# Fitting a helical minibinder to a bacterial VOC family protein

The site on this bacterial VOC family protein poses a problem of mixed chemistry. Greasy side chains lie among acids, bases and polar loops, so a binder has to cover the hydrophobic patches without stranding the charges beside them. All the structures and binding effects described here come from computation, and none has been measured.

Target sequence: MFARVSHIGVVVKDMEDALNVYTDILGLDPPEHQMDIPELGFKNAMLYMGDLGIELMQTTSTDPKNEFVRFLDRHGEGVYHLCVIVDDIEAQIKSLRAKGAEVLEVPPSQTIGQKRAFVKRRSAKGVLIEMMQG

Starting binder, 69 residues in four helices: SEEEKKFEKELREFLRNSSGIGILYAFMKLAGVSEEEVEEAMKDAEKFEELLERGIKKTLEKFRERLRR

The two are predicted to dock like this:
Amino acid sequence: MFARVSHIGVVVKDMEDALNVYTDILGLDPPEHQMDIPELGFKNAMLYMGDLGIELMQTTSTDPKNEFVRFLDRHGEGVYHLCVIVDDIEAQIKSLRAKGAEVLEVPPSQTIGQKRAFVKRRSAKGVLIEMMQG
Amino acid sequence: SEEEKKFEKELREFLRNSSGIGILYAFMKLAGVSEEEVEEAMKDAEKFEELLERGIKKTLEKFRERLRR
Repeated sequence: MFARVSHIGVVVKDMEDALNVYTDILGLDPPEHQMDIPELGFKNAMLYMGDLGIELMQTTSTDPKNEFVRFLDRHGEGVYHLCVIVDDIEAQIKSLRAKGAEVLEVPPSQTIGQKRAFVKRRSAKGVLIEMMQG
Repeated sequence: SEEEKKFEKELREFLRNSSGIGILYAFMKLAGVSEEEVEEAMKDAEKFEELLERGIKKTLEKFRERLRR
């Protein structure tokens, strides 16, 4: 069962511009965390709207096969995904699949942390839903 | 080096806190692993960890190249 919303991911073209929008114009506090990893061609910043996390995500990749490049080409800037916390991720995956939803499992690891699962966009009217264990 | 150790720590924190499957795919592409290979490796947690560590090594190699510039 989906217990609560953790955050949304928003793909943006320019991190400084997006941060000005979300802080100066929209009035959110400065990001609690920012990362820039040029080797990955990726930046993010985590802001909060109340309890809801807003993860701003920018790629500097020009690879047309890059997931975020494809997203920008089709949609422009916008909400990429929704992350929810579930009470029992294994039971939730099983239940979703029994009802015909397509779910991608990502195992736990020392590198990326706890197990995660993704309800594919085709199964959620275009919304990519990330599930994490509460 | 201290710079490399700090960068690796930040990279691991980024990956642990990363949202969205797209970051994982982009990260693994640096290790030369296709999306299909990543998804197949996800069925075996030990193999998946090996691929992730390989991605970290490749990213650190790129970081070292950047430091030399």

At the outset, binder helix 1 lies against the target's Met35 to Phe42 stretch, helix 2 meets its Phe68 and Phe118, and helices 3 and 4 run along its Leu104 to Ile112 segment. Each step makes several swaps in the incumbent, the best design so far, so their individual effects can only be inferred.

Step 1. G22D, K29T, L30F and E49K, applied to this binder, yield a looser predicted binder. In helix 2, Asp22 brings a negative charge near target Glu67, and Thr29 gives up a salt bridge to target Asp63. In helix 4, Lys49 loses the glutamate's hydrogen bonds to target Gln110 and Thr111. Phe30 adds contact with target Glu39, apparently too little to compensate.

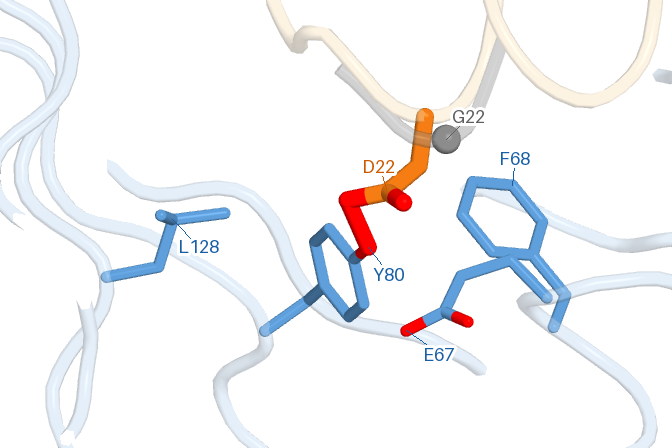
G22D beside target Glu67, Phe68 and Tyr80, with the old side chain gray, the new one orange and target residues blue. These views use one predicted model apiece and draw its polar contacts as dashes; the discussion ignores those that don't recur across predictions.

Step 2. Per the model, binding after L15K and E53L moves sharply downward. Leu15 in helix 1 had rested against target Thr111, and Glu53 in helix 4 had hydrogen-bonded to it. The variant cannot be placed on the target with confidence, so its contacts are unknown. Putting a charge where leucine packed is one plausible cause.

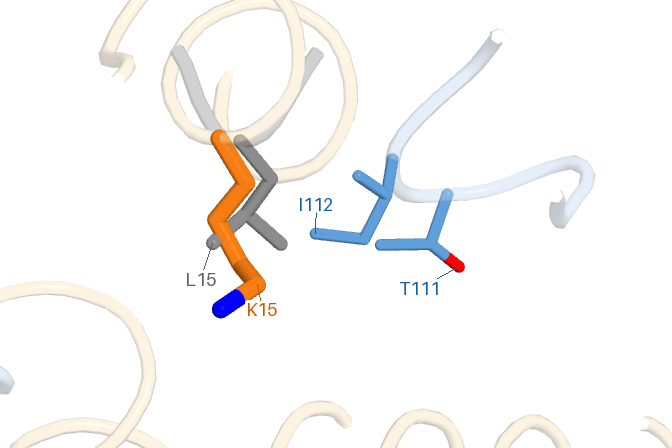
L15K with target Thr111 and Ile112.

Step 3. G20S, I21L, K29Q and E35R leave the design a stronger binder in the prediction. Leu21 in helix 2 keeps target Leu104 and Phe118 and also reaches Leu128. Arg35 in helix 3 trades a salt bridge with target Arg70 for one with Glu67, though it now sits near Arg70's like charge. Gln29 hydrogen-bonds to target Asp63, while Ser20, in the loop before helix 2, only grazes the site. All four swaps enter the incumbent.

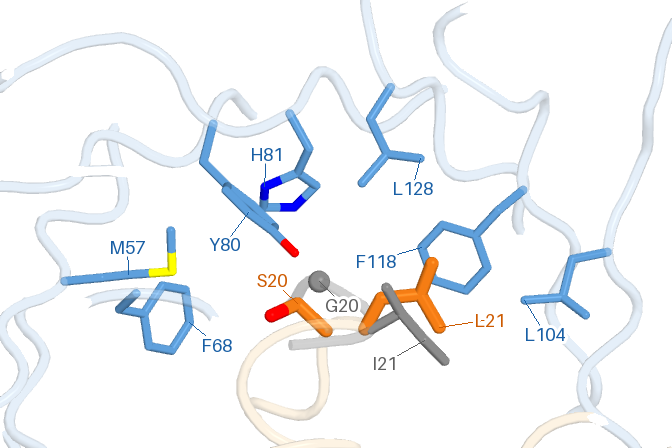
I21L and G20S among target Tyr80, His81, Leu104, Phe118 and Leu128.

Step 4. Scoring R16S, S19P and L21P suggests poorer binding. Ser16 in helix 1 loses the arginine's contact with target Ile112 and its backbone hydrogen bond to Arg116. Pro19 in the loop picks up Ile112, but Pro21 lets go of target Leu104. Prolines also restrict the backbone, which may suit this turn poorly.

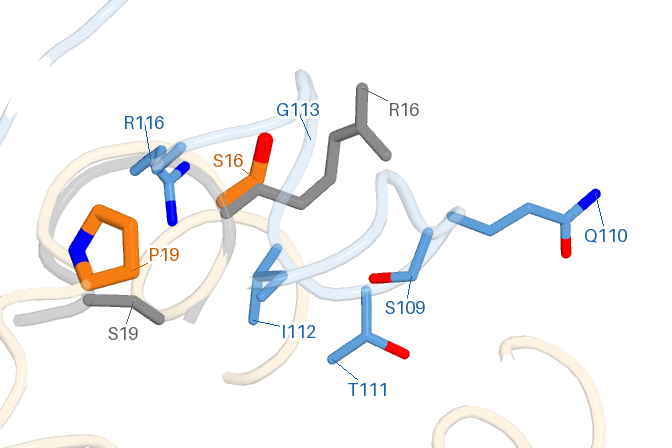
R16S and S19P near target Thr111, Ile112 and Arg116.

Step 5. Swapped into the incumbent, R35K and E49R do not appreciably alter predicted binding. Lys35 preserves the salt bridge to target Glu67, so either base seems to serve. Arg49 abandons the target's Ser109 to Thr111 loop while a few contacts form elsewhere, suggesting that Glu49's hydrogen bonds are dispensable. The incumbent stays.

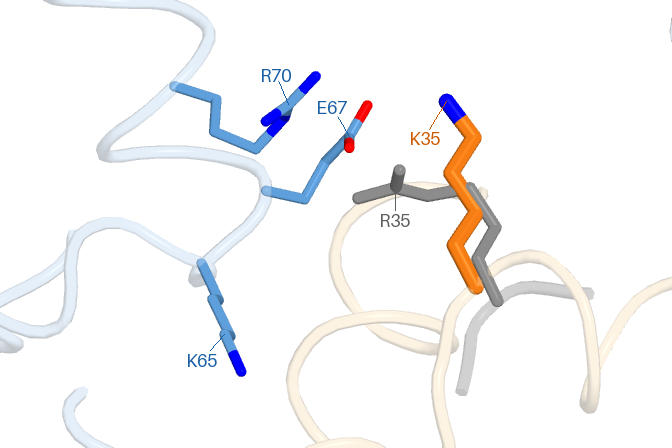
R35K near target Glu67 and Arg70.

Step 6. A45R and E53K, both in helix 4, yield a binder predicted to be about equivalent to the incumbent. Arg45 lies along target Pro107 and Pro108, where alanine only skimmed Pro107. Lys53 drops an already faint contact with target Thr111. The added reach brings no net gain, and neither swap is kept.

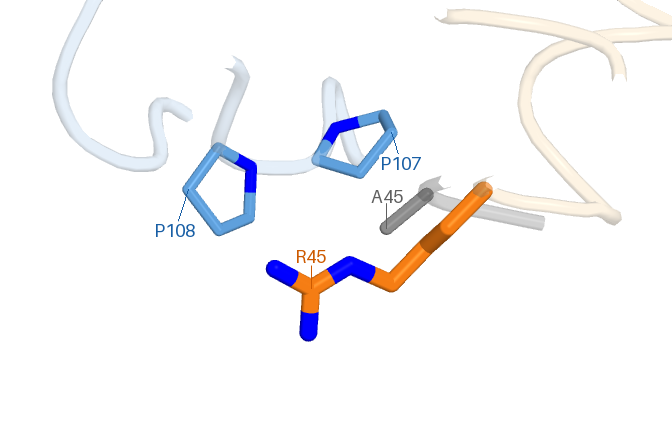
A45R beside target Pro107 and Pro108.

Step 7. After L11R, L15F, F48L and E49D, modelled binding falls steeply. In helix 1, Arg11 exchanges packing on target Leu40 for Ile37 and a salt bridge to Glu39, while Phe15 still meets Thr111. In helix 4, Phe48 had spanned target Val106, Pro107, Ser109 and Ile112, but leucine holds only Pro107. Asp49 hydrogen-bonds extensively to the neighbouring target loop, yet polar gains seem a poor substitute for the lost packing.

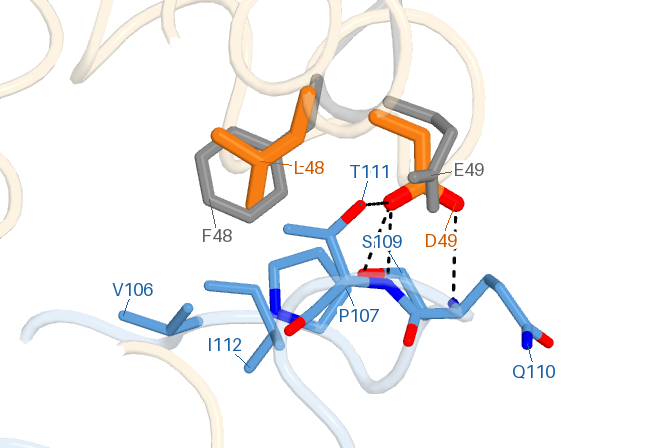
E49D and F48L along target Val106 to Ile112.

Step 8. A26V and Q29D in helix 2 leave the design a stronger predicted binder. Ala26 scarcely reached the target, whereas valine's two methyl groups meet its Leu40 and Phe68. Asp29 loses a hydrogen bond to target Asp63 and sets a like charge beside it, which makes valine the likelier source of the gain. Both carry forward.

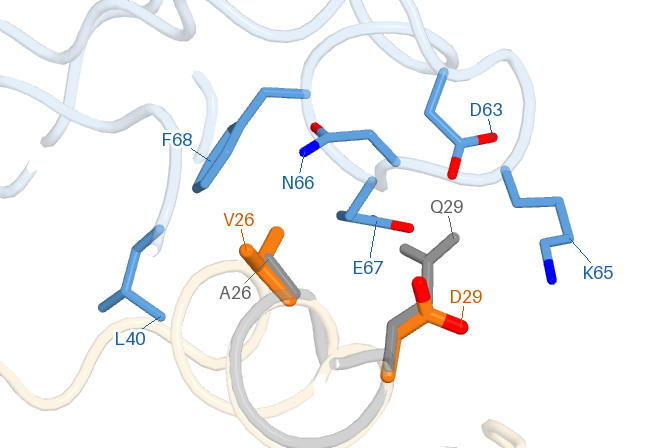
Q29D and A26V near target Leu40, Asp63, Lys65 and Phe68.

Step 9. Scoring R16N, R35V, F48H and I56V suggests poorer binding. Asn16 loses hydrogen bonds to target Gln110 and Arg116, and Val35 cannot pair with target Glu67. The smaller, more polar His48 keeps target Pro107 but releases Val106 and Ile112. Val56, also in helix 4, draws back from target Thr111. With every swap removing something, no single cause stands out.

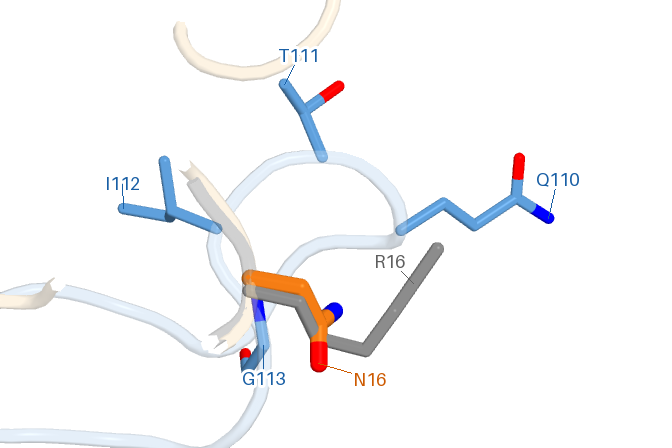
R16N beside target Gln110, Thr111 and Ile112.

Step 10. Swapped into the incumbent, S19K, I23W, D29Q and L52Y severely impair predicted binding. Lys19 replaces a hydrogen bond to target Glu130 with contacts at His7 and His81. Trp23 in helix 2 gains target Leu40 but loses Phe68. Gln29 rests on target Lys65, and Tyr52 in helix 4 retains target Thr111 and Ile112. The contacts hardly account for so large a drop, though the bulkier side chains may crowd the site.

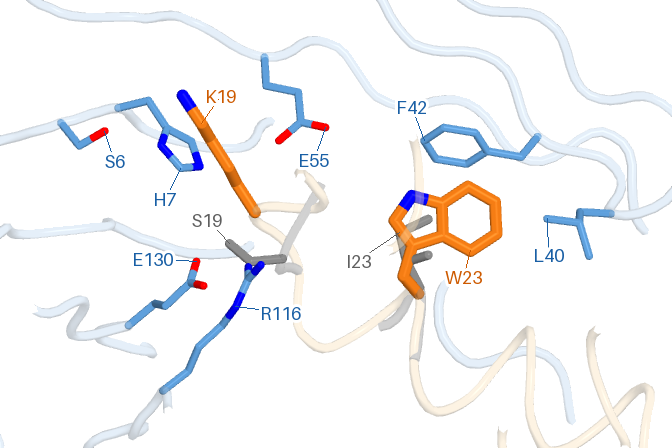
S19K and I23W near target His7, Leu40, Phe42 and Glu130.

Step 11. E10M, S18F and F27I yield a tighter binder in the model. In helix 1, Met10 packs against target Met35 and Ile37, a greasy surface ill suited to glutamate, and Phe18 meets target His33 where serine had no lasting partner. In helix 2, Ile27 settles on target Leu40, which phenylalanine had only brushed. Each adds nonpolar contact, and all three join the incumbent.

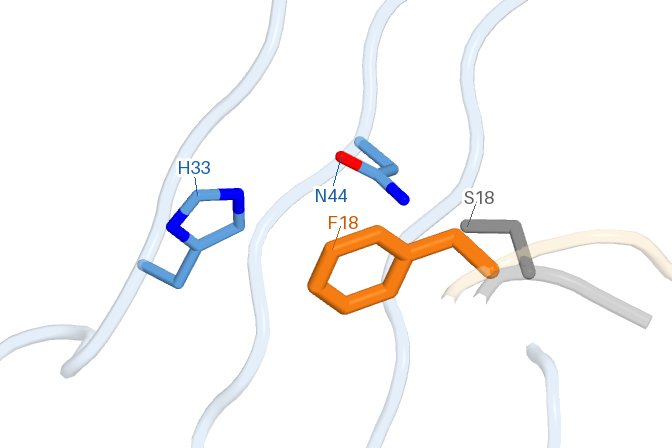
S18F near target His33 and Asn44.

Step 12. Per the model, binding after F14Y, I27V, R35L and F48Y moves downward. Tyr14 in helix 1 gains a hydrogen bond to target Glu55 but loses Ile37, and Tyr48 loses target Ile112. Hydroxyl groups may be unwelcome in these nonpolar spots. Leu35 still touches target Glu67 but forfeits the salt bridge, while Val27 keeps target Leu40.

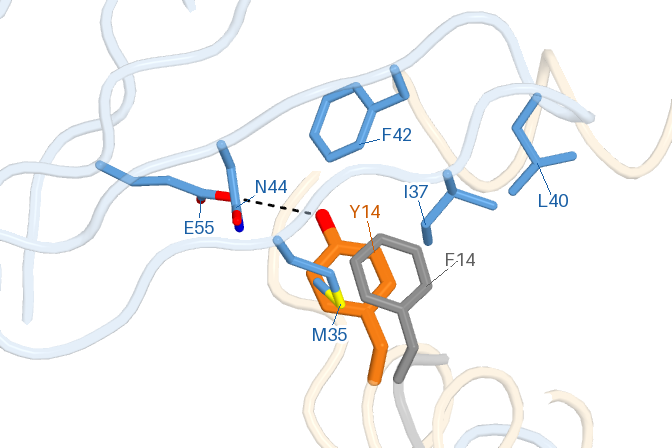
F14Y among target Met35, Ile37, Phe42 and Glu55.

Step 13. E13N and D29Q leave the design about as good a binder, by prediction. Position 13 in helix 1 has no stable target partner with either side chain. Gln29 removes the like charge beside target Asp63 to no evident benefit, implying that this repulsion costs little. The incumbent is unchanged.

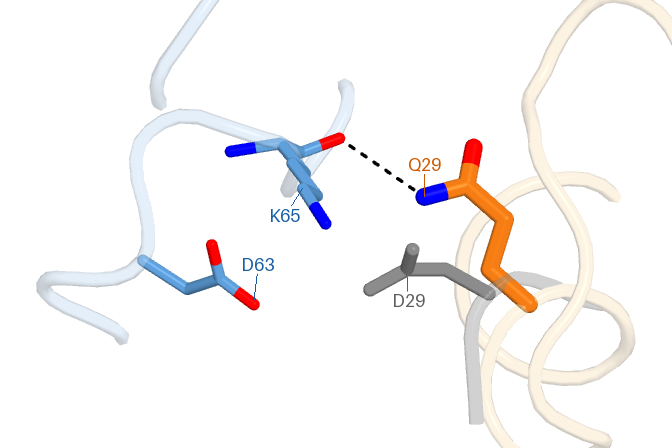
D29Q near target Asp63 and Lys65.

Step 14. Scoring R16Q, L21M, I27K and I56L suggests much poorer binding. Gln16 keeps the hydrogen bond to target Gln110 but loses the one to Arg116. Met21 misses target Leu128, Lys27 leaves target Leu40, and Leu56 remains marginal. Binder Ile23 and Val26 also come off target Phe68, so a general loosening of helix 2 probably contributes.

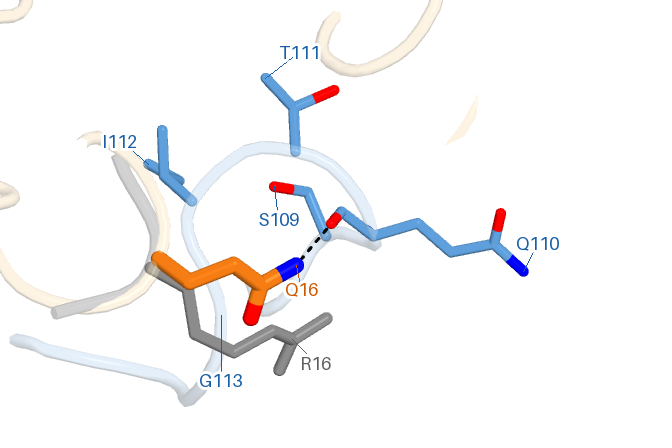
R16Q beside the target's Ser109 to Gly113 loop.

Step 15. Swapped into the incumbent, R16P, L24P and D29T impair computed binding. Pro16 touches target Thr111 but loses the hydrogen bond to Gln110. Pro24 in helix 2 contacts target Ile112 where leucine met Val106, and Thr29 leans on target Lys65. Proline lacks a backbone NH, so two of them in helices may cost more than these contact changes imply.

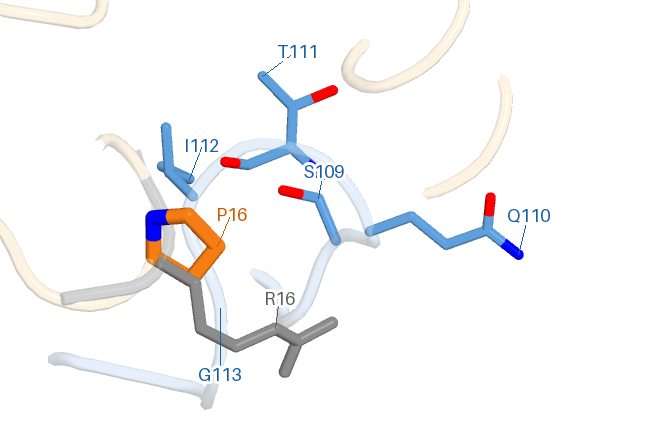
R16P beside target Gln110, Thr111 and Ile112.

Step 16. F14L, K57E and R69Q yield a binder computed to be roughly level with the incumbent. Leu14 covers the same target Met35, Ile37 and Phe42 as phenylalanine, suggesting that the position needs hydrophobic bulk more than a ring. Position 57 in helix 4 and position 69 at the chain's end make no lasting target contact before or after. None is kept.

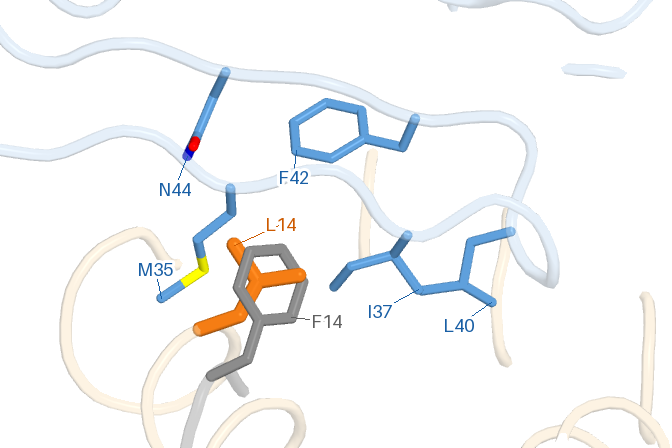
F14L among target Met35, Ile37 and Phe42.

Step 17. After L21R, V26A and E49Q, modelled binding moves downward. Arg21 retains leucine's partners and adds a salt bridge to target Glu67, but brings its charge into a greasy patch and near target Arg121. Ala26 gives up target Phe68 and most of its hold on Leu40. Gln49's extra hydrogen bonds to target Ser109 and Thr111 do not make up the difference.

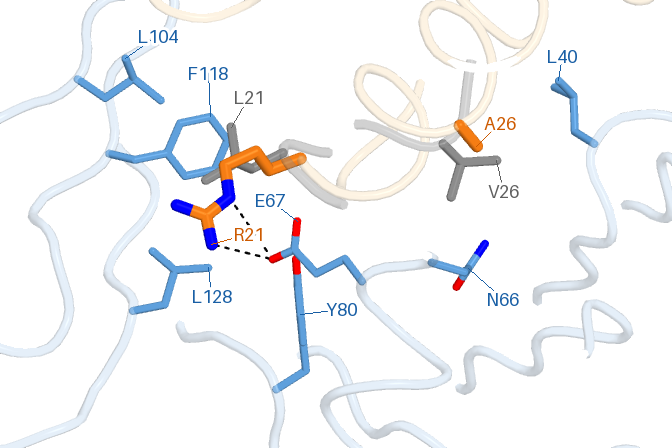
L21R and V26A near target Leu40, Glu67, Leu104, Phe118 and Leu128.

Step 18. F7Y, D29Y, M42K and E53M leave the design a weaker predicted binder. Tyr7 in helix 1 hydrogen-bonds to target Glu39 but loses Ile37. Lys42 in helix 3 keeps methionine's contacts with target Leu104, Val106 and Pro107, though that surface offers its charge little. Binder Leu21 and Glu39 both come off target Leu104. Tyr29 touches target Lys65, and Met53 finds no steady partner.

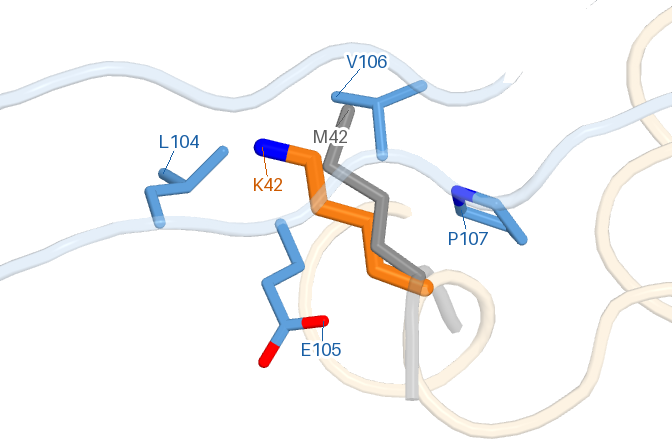
M42K against target Leu104, Val106 and Pro107.

The best design overall is the one from step 11, predicted to bind far better than the start and with a confidently modelled interface. It carries E10M, S18F, G20S, I21L, A26V, F27I, K29D and E35R.

Final sequence: SEEEKKFEKMLREFLRNFSSLGILYVIMDLAGVSREEVEEAMKDAEKFEELLERGIKKTLEKFRERLRR

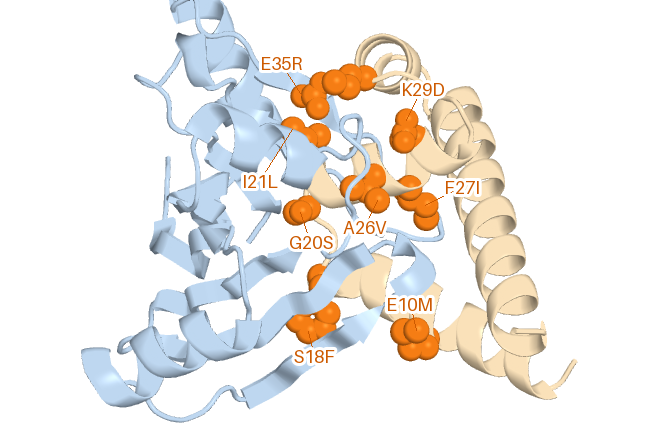
The final complex, with the target pale blue, the binder pale orange and side chains that differ from the start as orange spheres.

What this target wants, as far as the predictions go, is broad hydrophobic coverage. They favor binder Phe7, Met10 and phenylalanine or leucine at 14 over target Met35, Ile37 and Phe42, with Phe18 against His33. In helix 2, they favor the branched Ile23, Val26 and Ile27 around target Leu40, Phe42 and Phe68, and Leu21 across Leu104, Phe118 and Leu128. Binder Met42 and Phe48 cover the target's Val106 and Pro107, and Leu15 and Leu52 rest on its Thr111.

Among polar groups, the predictions favor Arg16 at the target's Gln110 loop and arginine or lysine at binder position 35 facing target Glu67. Binder positions 13, 29, 45, 49, 53, 57 and 69 look more forgiving. The predictions disfavor prolines at the helical interface, charges on greasy patches, tyrosine in place of packed phenylalanines, and trading nonpolar contact for extra hydrogen bonds. Every design that replaced Arg16 or Phe48 fared worse, although always alongside other swaps.